# Fitting a minibinder to pyridoxamine 5'-phosphate oxidase

A helical methionine lies at the heart of this site on pyridoxamine 5'-phosphate oxidase from Chitinophaga, offering a flexible, nonpolar side chain to both helices of a 65-residue minibinder. Nothing here comes from an assay: structures and effects on binding alike are a model's predictions.

Target sequence: MIGKLSDQQMQAILQQNMMGRIGCGNQPRILVVPVCYAYNGKAIIAHSAEGMKINMMRSHPQVCFEVDVITSLTHWESVIVWGQYQEIVDEKEKFYSMKFLMSRLLQYTESAKEHHAAAVAAADDYGHFNSNIRPVVYRIAIEEMTGRFEYGD

Starting binder: MSSLRGFTEEQIRVKTKSLQEAKEIALDIKRNPDSEVSKEDVDELIETIKGLMAFFDALAKEKEQ

Predicted complex (target, then binder):
Amino acid sequence: MIGKLSDQQMQAILQQNMMGRIGCGNQPRILVVPVCYAYNGKAIIAHSAEGMKINMMRSHPQVCFEVDVITSLTHWESVIVWGQYQEIVDEKEKFYSMKFLMSRLLQYTESAKEHHAAAVAAADDYGHFNSNIRPVVYRIAIEEMTGRFEYGD
Amino acid sequence: MSSLRGFTEEQIRVKTKSLQEAKEIALDIKRNPDSEVSKEDVDELIETIKGLMAFFDALAKEKEQ
Repeated sequence: MIGKLSDQQMQAILQQNMMGRIGCGNQPRILVVPVCYAYNGKAIIAHSAEGMKINMMRSHPQVCFEVDVITSLTHWESVIVWGQYQEIVDEKEKFYSMKFLMSRLLQYTESAKEHHAAAVAAADDYGHFNSNIRPVVYRIAIEEMTGRFEYGD
Repeated sequence: MSSLRGFTEEQIRVKTKSLQEAKEIALDIKRNPDSEVSKEDVDELIETIKGLMAFFDALAKEKEQ
């Protein structure tokens, strides 16, 4: 059976996954790359180093974002989000976006939370004045969401 | 296999890079003396990131063996 996902099913898929794909760009080139994300009910939150993906989205902010659950060739769910790249520049907003993203990653890696407490006690913070790297925090402001599935027998 | 089954080698590499970037964002916030975010809150975020980095570093070492 092939059909459309309900709003509740799409929400669940976005909330339960940590990896998706961004489709971005403007002719003649379109880029599709994996992205670690968190979904806050209104937007896709992510961060990235500067590079081709960020330059493309700054130039052409209309993007799509896709998350799927694929069990087999005949059993899968896919959610497509259509929206706008928005760079987050306010420091308070960047902090809470990063905190939210890290908390979702911790939930996904439950054993990491236990080991985090132990590792933090032993860890040392070296070399943190490195680099001219300027990471970017951004959201995809959701304009439309569609979902499809196949449940084969 | 003693590692978490939910992570491939590529996923571990991507997460490690992502966590390095996240740490730089948090350090950038911490360096701003006029920031409305308290240094204690930023330190908590940095410690969370470091714990996640250690977790993925351990997974990476398991995969190499």

That methionine is the target's M102. The binder's first helix hydrogen-bonds to target H47 and the backbone of A49, its connecting loop reaches target E91, and its second helix follows the target's F95, M98, M102 and L106. Each variant makes one replacement in the incumbent, the best binder so far.

## 1. D28N

Problem: If I introduce D28N in the first helix, does predicted binding go down?

Solution: No, it goes up, and this variant becomes the incumbent. Aspartate and asparagine both only graze target E91, while binder E21 loses contact with target P135. Removing a negative charge near a glutamate may ease repulsion, though no new contact accounts for the gain.

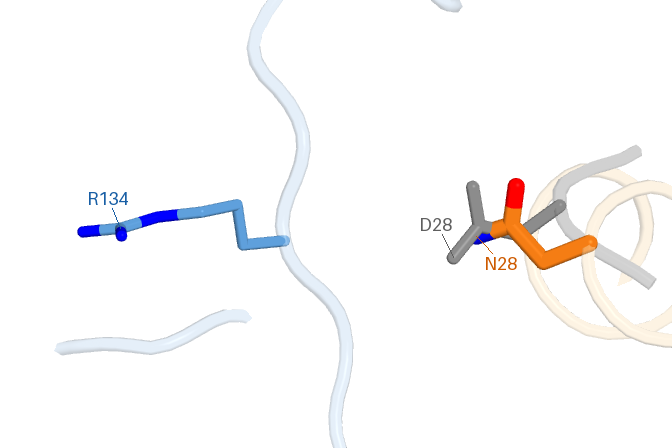
D28N beside target R134, with the old side chain gray, the new one orange and the target blue. In every panel, a dashed line is a polar contact in that particular model; the text follows the consensus of the predictions, so the two can differ.

## 2. F56E

Problem: Would F56E, late in the second helix, tighten or loosen the modelled grip on the target?

Solution: Loosen it greatly, so F56 stays. The phenylalanine brushes target T109, whereas glutamate finds no lasting partner. The binder repositions, and despite some new contacts, its I25 leaves target H47 and V137. Trading a large nonpolar ring for a charge may disturb packing that orients the helices.

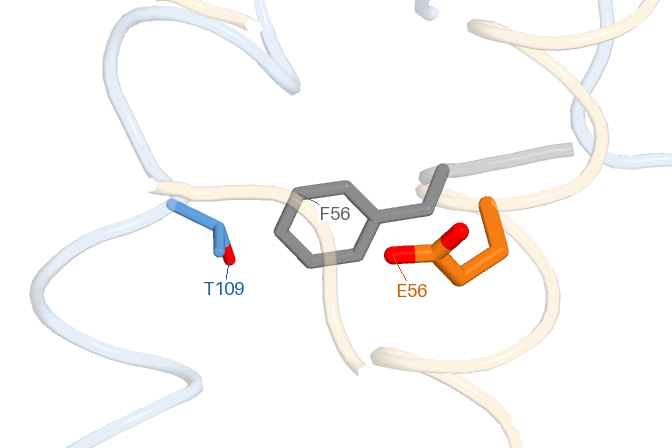
F56E with target T109.

## 3. E24Q

Problem: Compare the E24Q variant with the incumbent: which is predicted to bind more tightly?

Solution: Neither; they look equivalent, and E24 is kept. Both side chains rest against target P135 from the first helix. Their shapes are similar, so this contact probably depends little on charge.

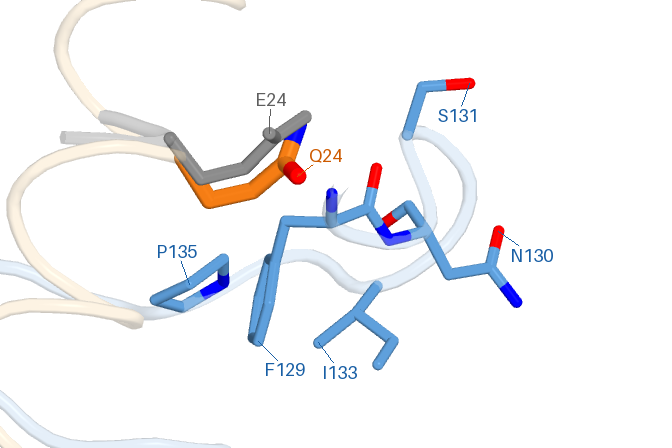
E24Q among target F129, N130, S131, I133 and P135.

## 4. A58G

Problem: If I introduce A58G near the end of the second helix, does computed binding go down?

Solution: Yes, it drops steeply, and A58 remains. Neither residue has a steady hold on the target, yet the binder settles differently. Its E44 gains a salt bridge to target K99 while its I25 loses target H47 and V137. Glycine favors helices much less than alanine does, so a loosened helix is a plausible indirect cause.

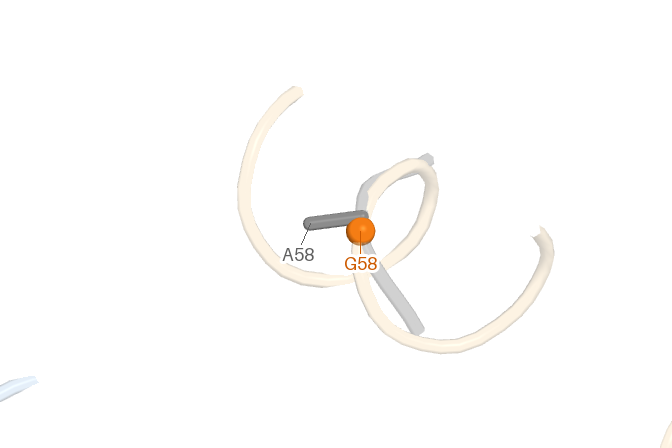
A58G, with the old binder laid onto the new pose and no target residue near enough to draw.

## 5. K15T

Problem: Would K15T, in the first helix, tighten or loosen the predicted grip?

Solution: Tighten it by a wide margin, and K15T joins D28N in the incumbent. Lysine only skims target M19 and C36, whereas threonine sits against target L105. Binder F7 also gains contact with target M18 and T109, and binder E10 with target M19, although contacts with target K94 and K99 lapse. A short, uncharged side chain bearing a methyl group probably suits this nonpolar patch better, letting the start of the binder settle in.

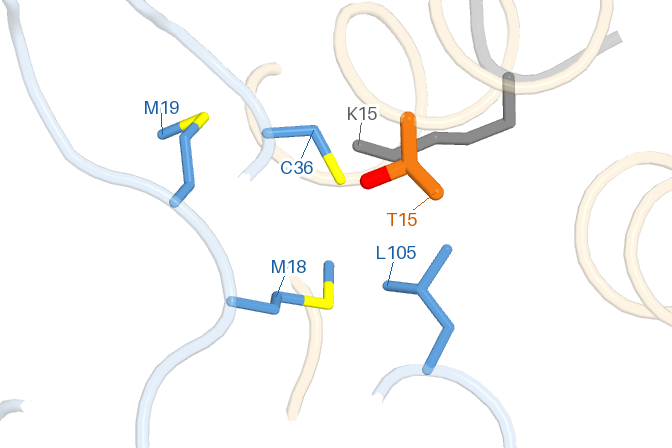
K15T among target M18, M19, C36 and L105.

## 6. S3V

Problem: Set the S3V variant beside the incumbent: which is expected to bind more tightly?

Solution: Neither has the edge, so S3 stays. This position lies in the binder's opening loop, where neither serine nor valine consistently meets the target. The added nonpolar surface apparently has nothing to cover.

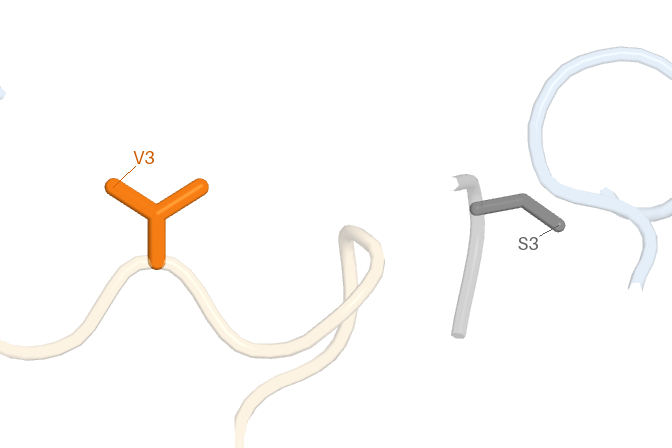
S3V, with the old binder superposed on the new pose and no target residue within drawing range.

## 7. L27E

Problem: If I put L27E into the first helix, does predicted binding fall?

Solution: No, it holds steady, and the incumbent stands. Leucine leans on the ring of target F129, and glutamate gives up that contact. Since the loss costs so little, this nonpolar pairing seems peripheral.

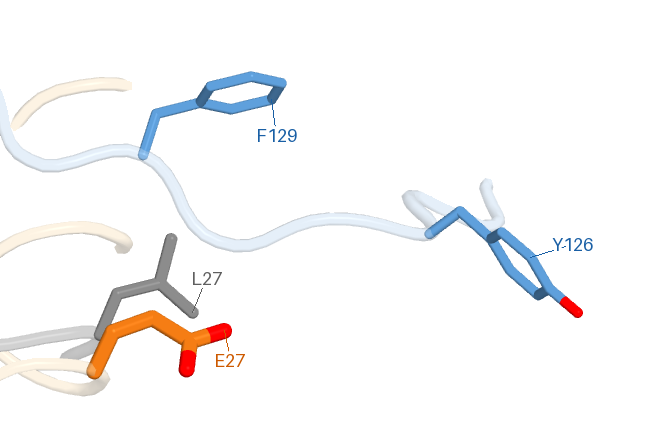
L27E with target Y126 and F129.

## 8. F55I

Problem: Would F55I, in the second helix, strengthen or weaken the modelled hold?

Solution: Neither, likely, and F55 is retained. Its ring meets target T109, A112 and H115, while isoleucine keeps T109 and reaches H116. An aromatic ring appears unnecessary on this stretch of the target.

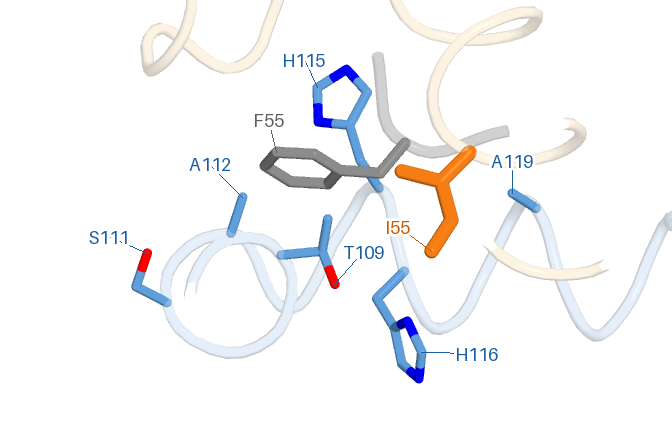
F55I near target T109, A112, H115 and H116.

## 9. I49F

Problem: Compare the I49F variant with the incumbent: which has the stronger computed binding?

Solution: The incumbent does, by far, and it keeps I49. Both side chains reach target M102 from the second helix, and the variant even adds contacts, including a hydrogen bond from binder E24 to the backbone of target N130. The contacts do not explain the loss. Perhaps the larger, rigid ring fits poorly between the binder's helices and the methionine.

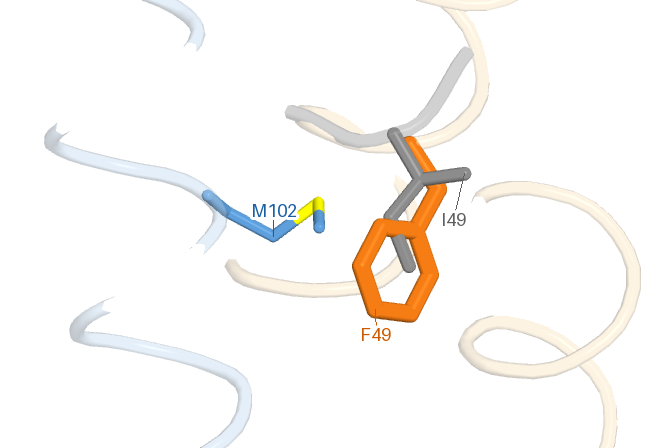
I49F against target M102.

## 10. K50V

Problem: If I introduce K50V in the second helix, is binding expected to go down?

Solution: No, it stays about level, and K50 remains. Lysine lies against target Y126, a contact the shorter valine does not maintain. That interaction seems to contribute little.

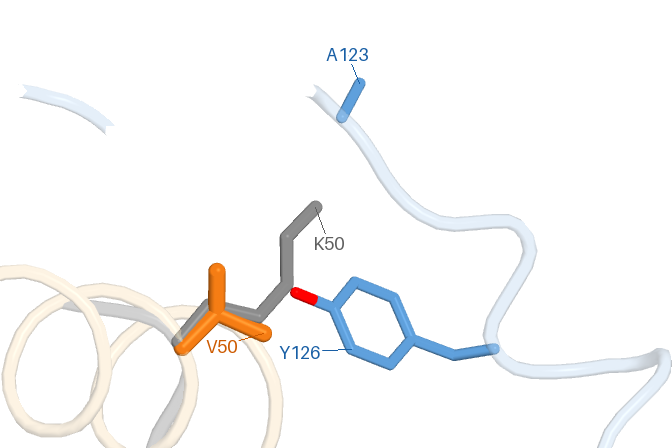
K50V with target A123 and Y126.

## 11. K23L

Problem: Would K23L, in the first helix, tighten or loosen the computed grip?

Solution: Probably neither, so it is not carried forward. The side chain exchanges target Y126 for F129. Elsewhere, binder A22 gains target H47, binder L19 loses target M102, and binder E21 loses target S48 and its hydrogen bond to A49. These changes may offset one another, or each may be minor.

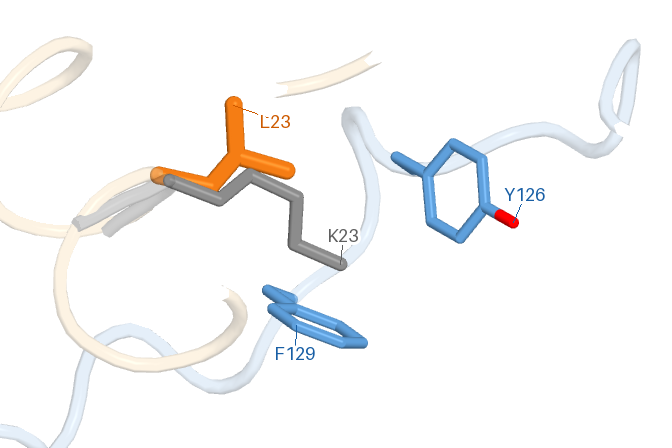
K23L beside target Y126 and F129.

## 12. L27I

Problem: Between the L27I variant and the incumbent, which is predicted to bind more tightly?

Solution: Neither; they look alike, and L27 stays. Isoleucine branches closer to the backbone but still meets target F129. Together with L27E, this suggests a position tolerant of changes in both shape and charge.

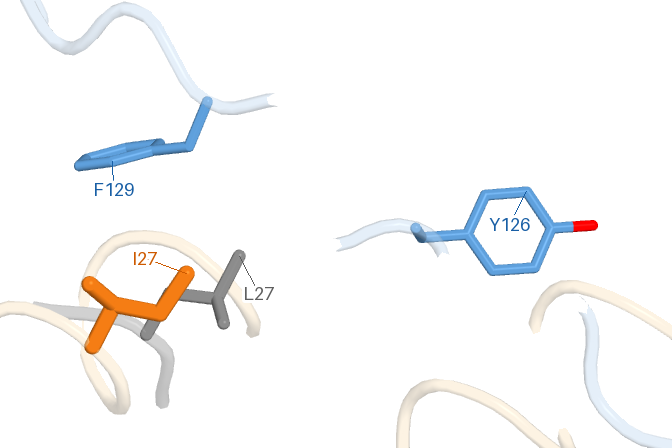
L27I next to target Y126 and F129.

## 13. K50L

Problem: If I introduce K50L, does modelled binding decline?

Solution: No, it is essentially unchanged, and the incumbent continues. Unlike valine, leucine preserves the contact with target Y126, although binder L52 slips off target M102. Lysine, valine and leucine fare similarly, so neither the charge nor the tyrosine contact seems decisive here.

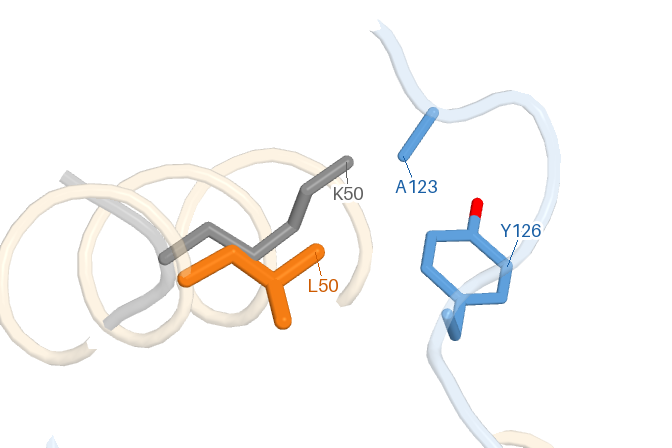
K50L alongside target A123 and Y126.

## 14. E36D

Problem: Would E36D, in the connecting loop, tighten or loosen the predicted grip?

Solution: Neither, it seems, and E36 is kept. Glutamate lightly brushes target E91 and K92, while the shorter aspartate brushes only K92. Keeping the charge and trimming a marginal contact presumably changes little.

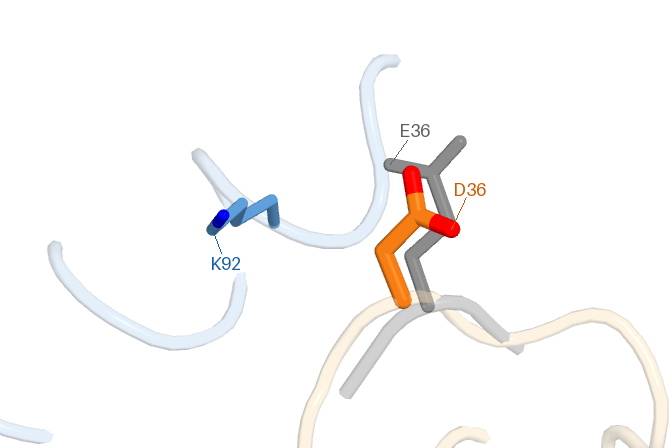
E36D with target K92.

## 15. I29L

Problem: Compare the I29L variant with the incumbent: which holds the target more firmly in the model?

Solution: They come out about even, so I29 remains. At the end of the first helix, either isomer lies against target E91 and F95. A medium-sized aliphatic side chain appears sufficient beside that ring, wherever it branches.

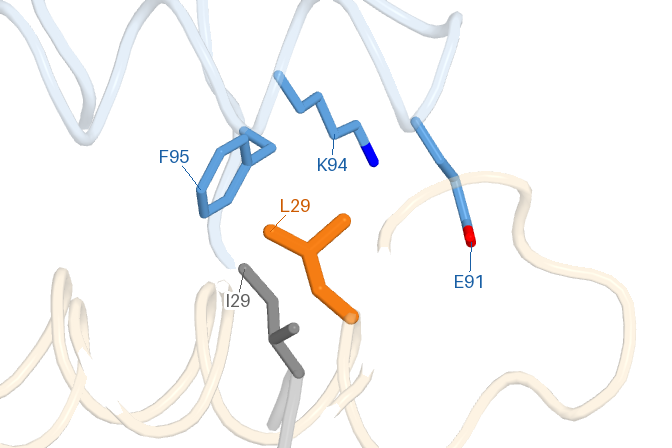
I29L near target E91, K94 and F95.

## 16. F55L

Problem: If I introduce F55L, does predicted binding go down?

Solution: No, it holds level, and F55 again stays. Leucine keeps target T109 and A112, trading H115 for K113 and H116. As with isoleucine, another sizeable nonpolar side chain seems to cover this surface adequately.

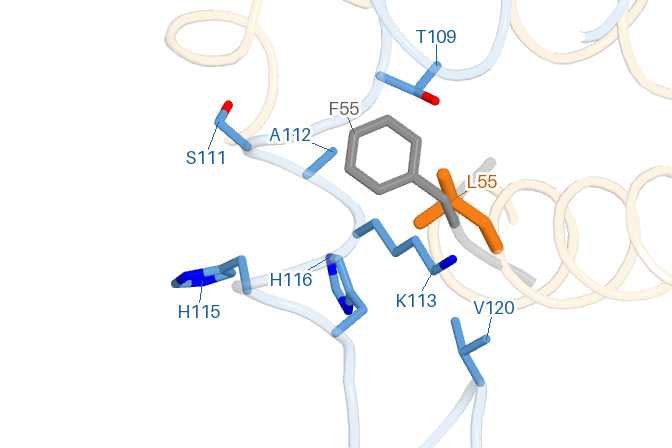
F55L among target T109, A112, K113, H115 and H116.

## 17. L45W

Problem: Would L45W, in the second helix, tighten or loosen the expected grip?

Solution: Loosen it severely, so L45 is retained. Leucine nestles among target F95, M98 and M102, whereas tryptophan loses M98 and meets K99. The binder moves, separating its F7 from target M18 and its E10 from target M19, and breaking the salt bridge between E10 and target R21. The bulky indole probably cannot fit without levering the start of the binder away.

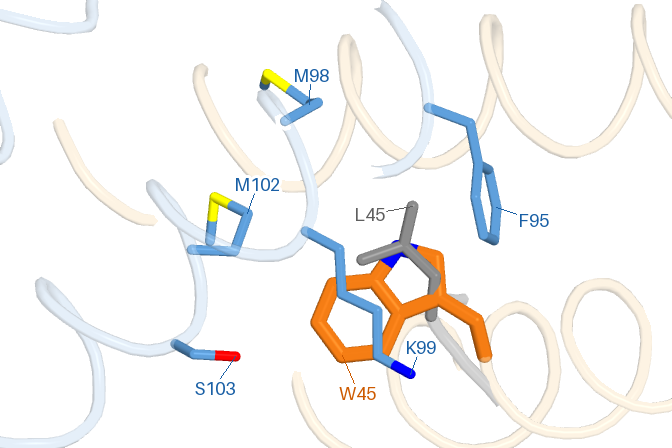
L45W with target F95, M98, K99, M102 and S103.

## What the target wants

The best design is D28N/K15T, predicted to bind far better than the starting binder, with a confidently modelled interface.

Final binder: MSSLRGFTEEQIRVTTKSLQEAKEIALNIKRNPDSEVSKEDVDELIETIKGLMAFFDALAKEKEQ

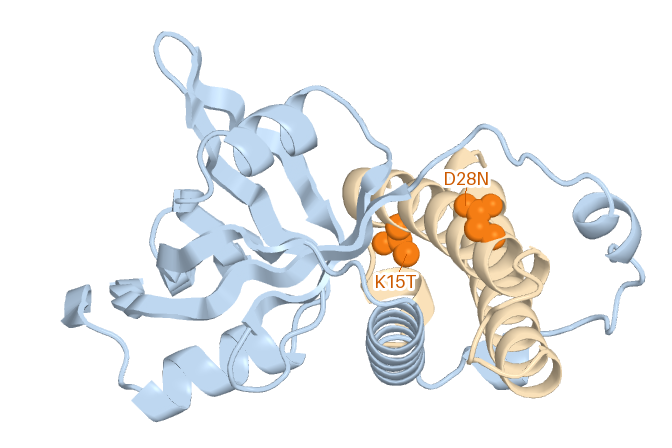
The final complex, with the target pale blue, the binder pale orange and the side chains changed by D28N/K15T as orange spheres.

The predictions favor a closely fitted nonpolar core. Binder I25, L45, I49 and L52, helped by L19, A22 and I29, cover the target's ridge of F95, M98, M102, L105 and L106. Medium aliphatic side chains are preferred at binder positions 45 and 49, where the larger aromatics tried are predicted to bind much worse.

Beside the core, the model prefers small, neutral threonine to lysine at binder position 15, facing target L105, with binder F7 lying on target M18 and T109. It also prefers asparagine to aspartate at binder position 28, near target E91. Polar links frame the interface: binder E10 to target R21, binder S18 and E21 to target H47, and binder N32 and S35 to target E91. No variant replaces these, so their individual worth is unknown.

The edges look more forgiving. Binder positions 29 and 55 accept other nonpolar side chains, and the replacements tried at 3, 23, 24, 27, 36 and 50 make little computed difference. Sparse contact does not guarantee freedom, however. The predictions favor keeping binder F56 and A58, and avoiding glutamate at 56, glycine at 58 and added bulk over the target's M102.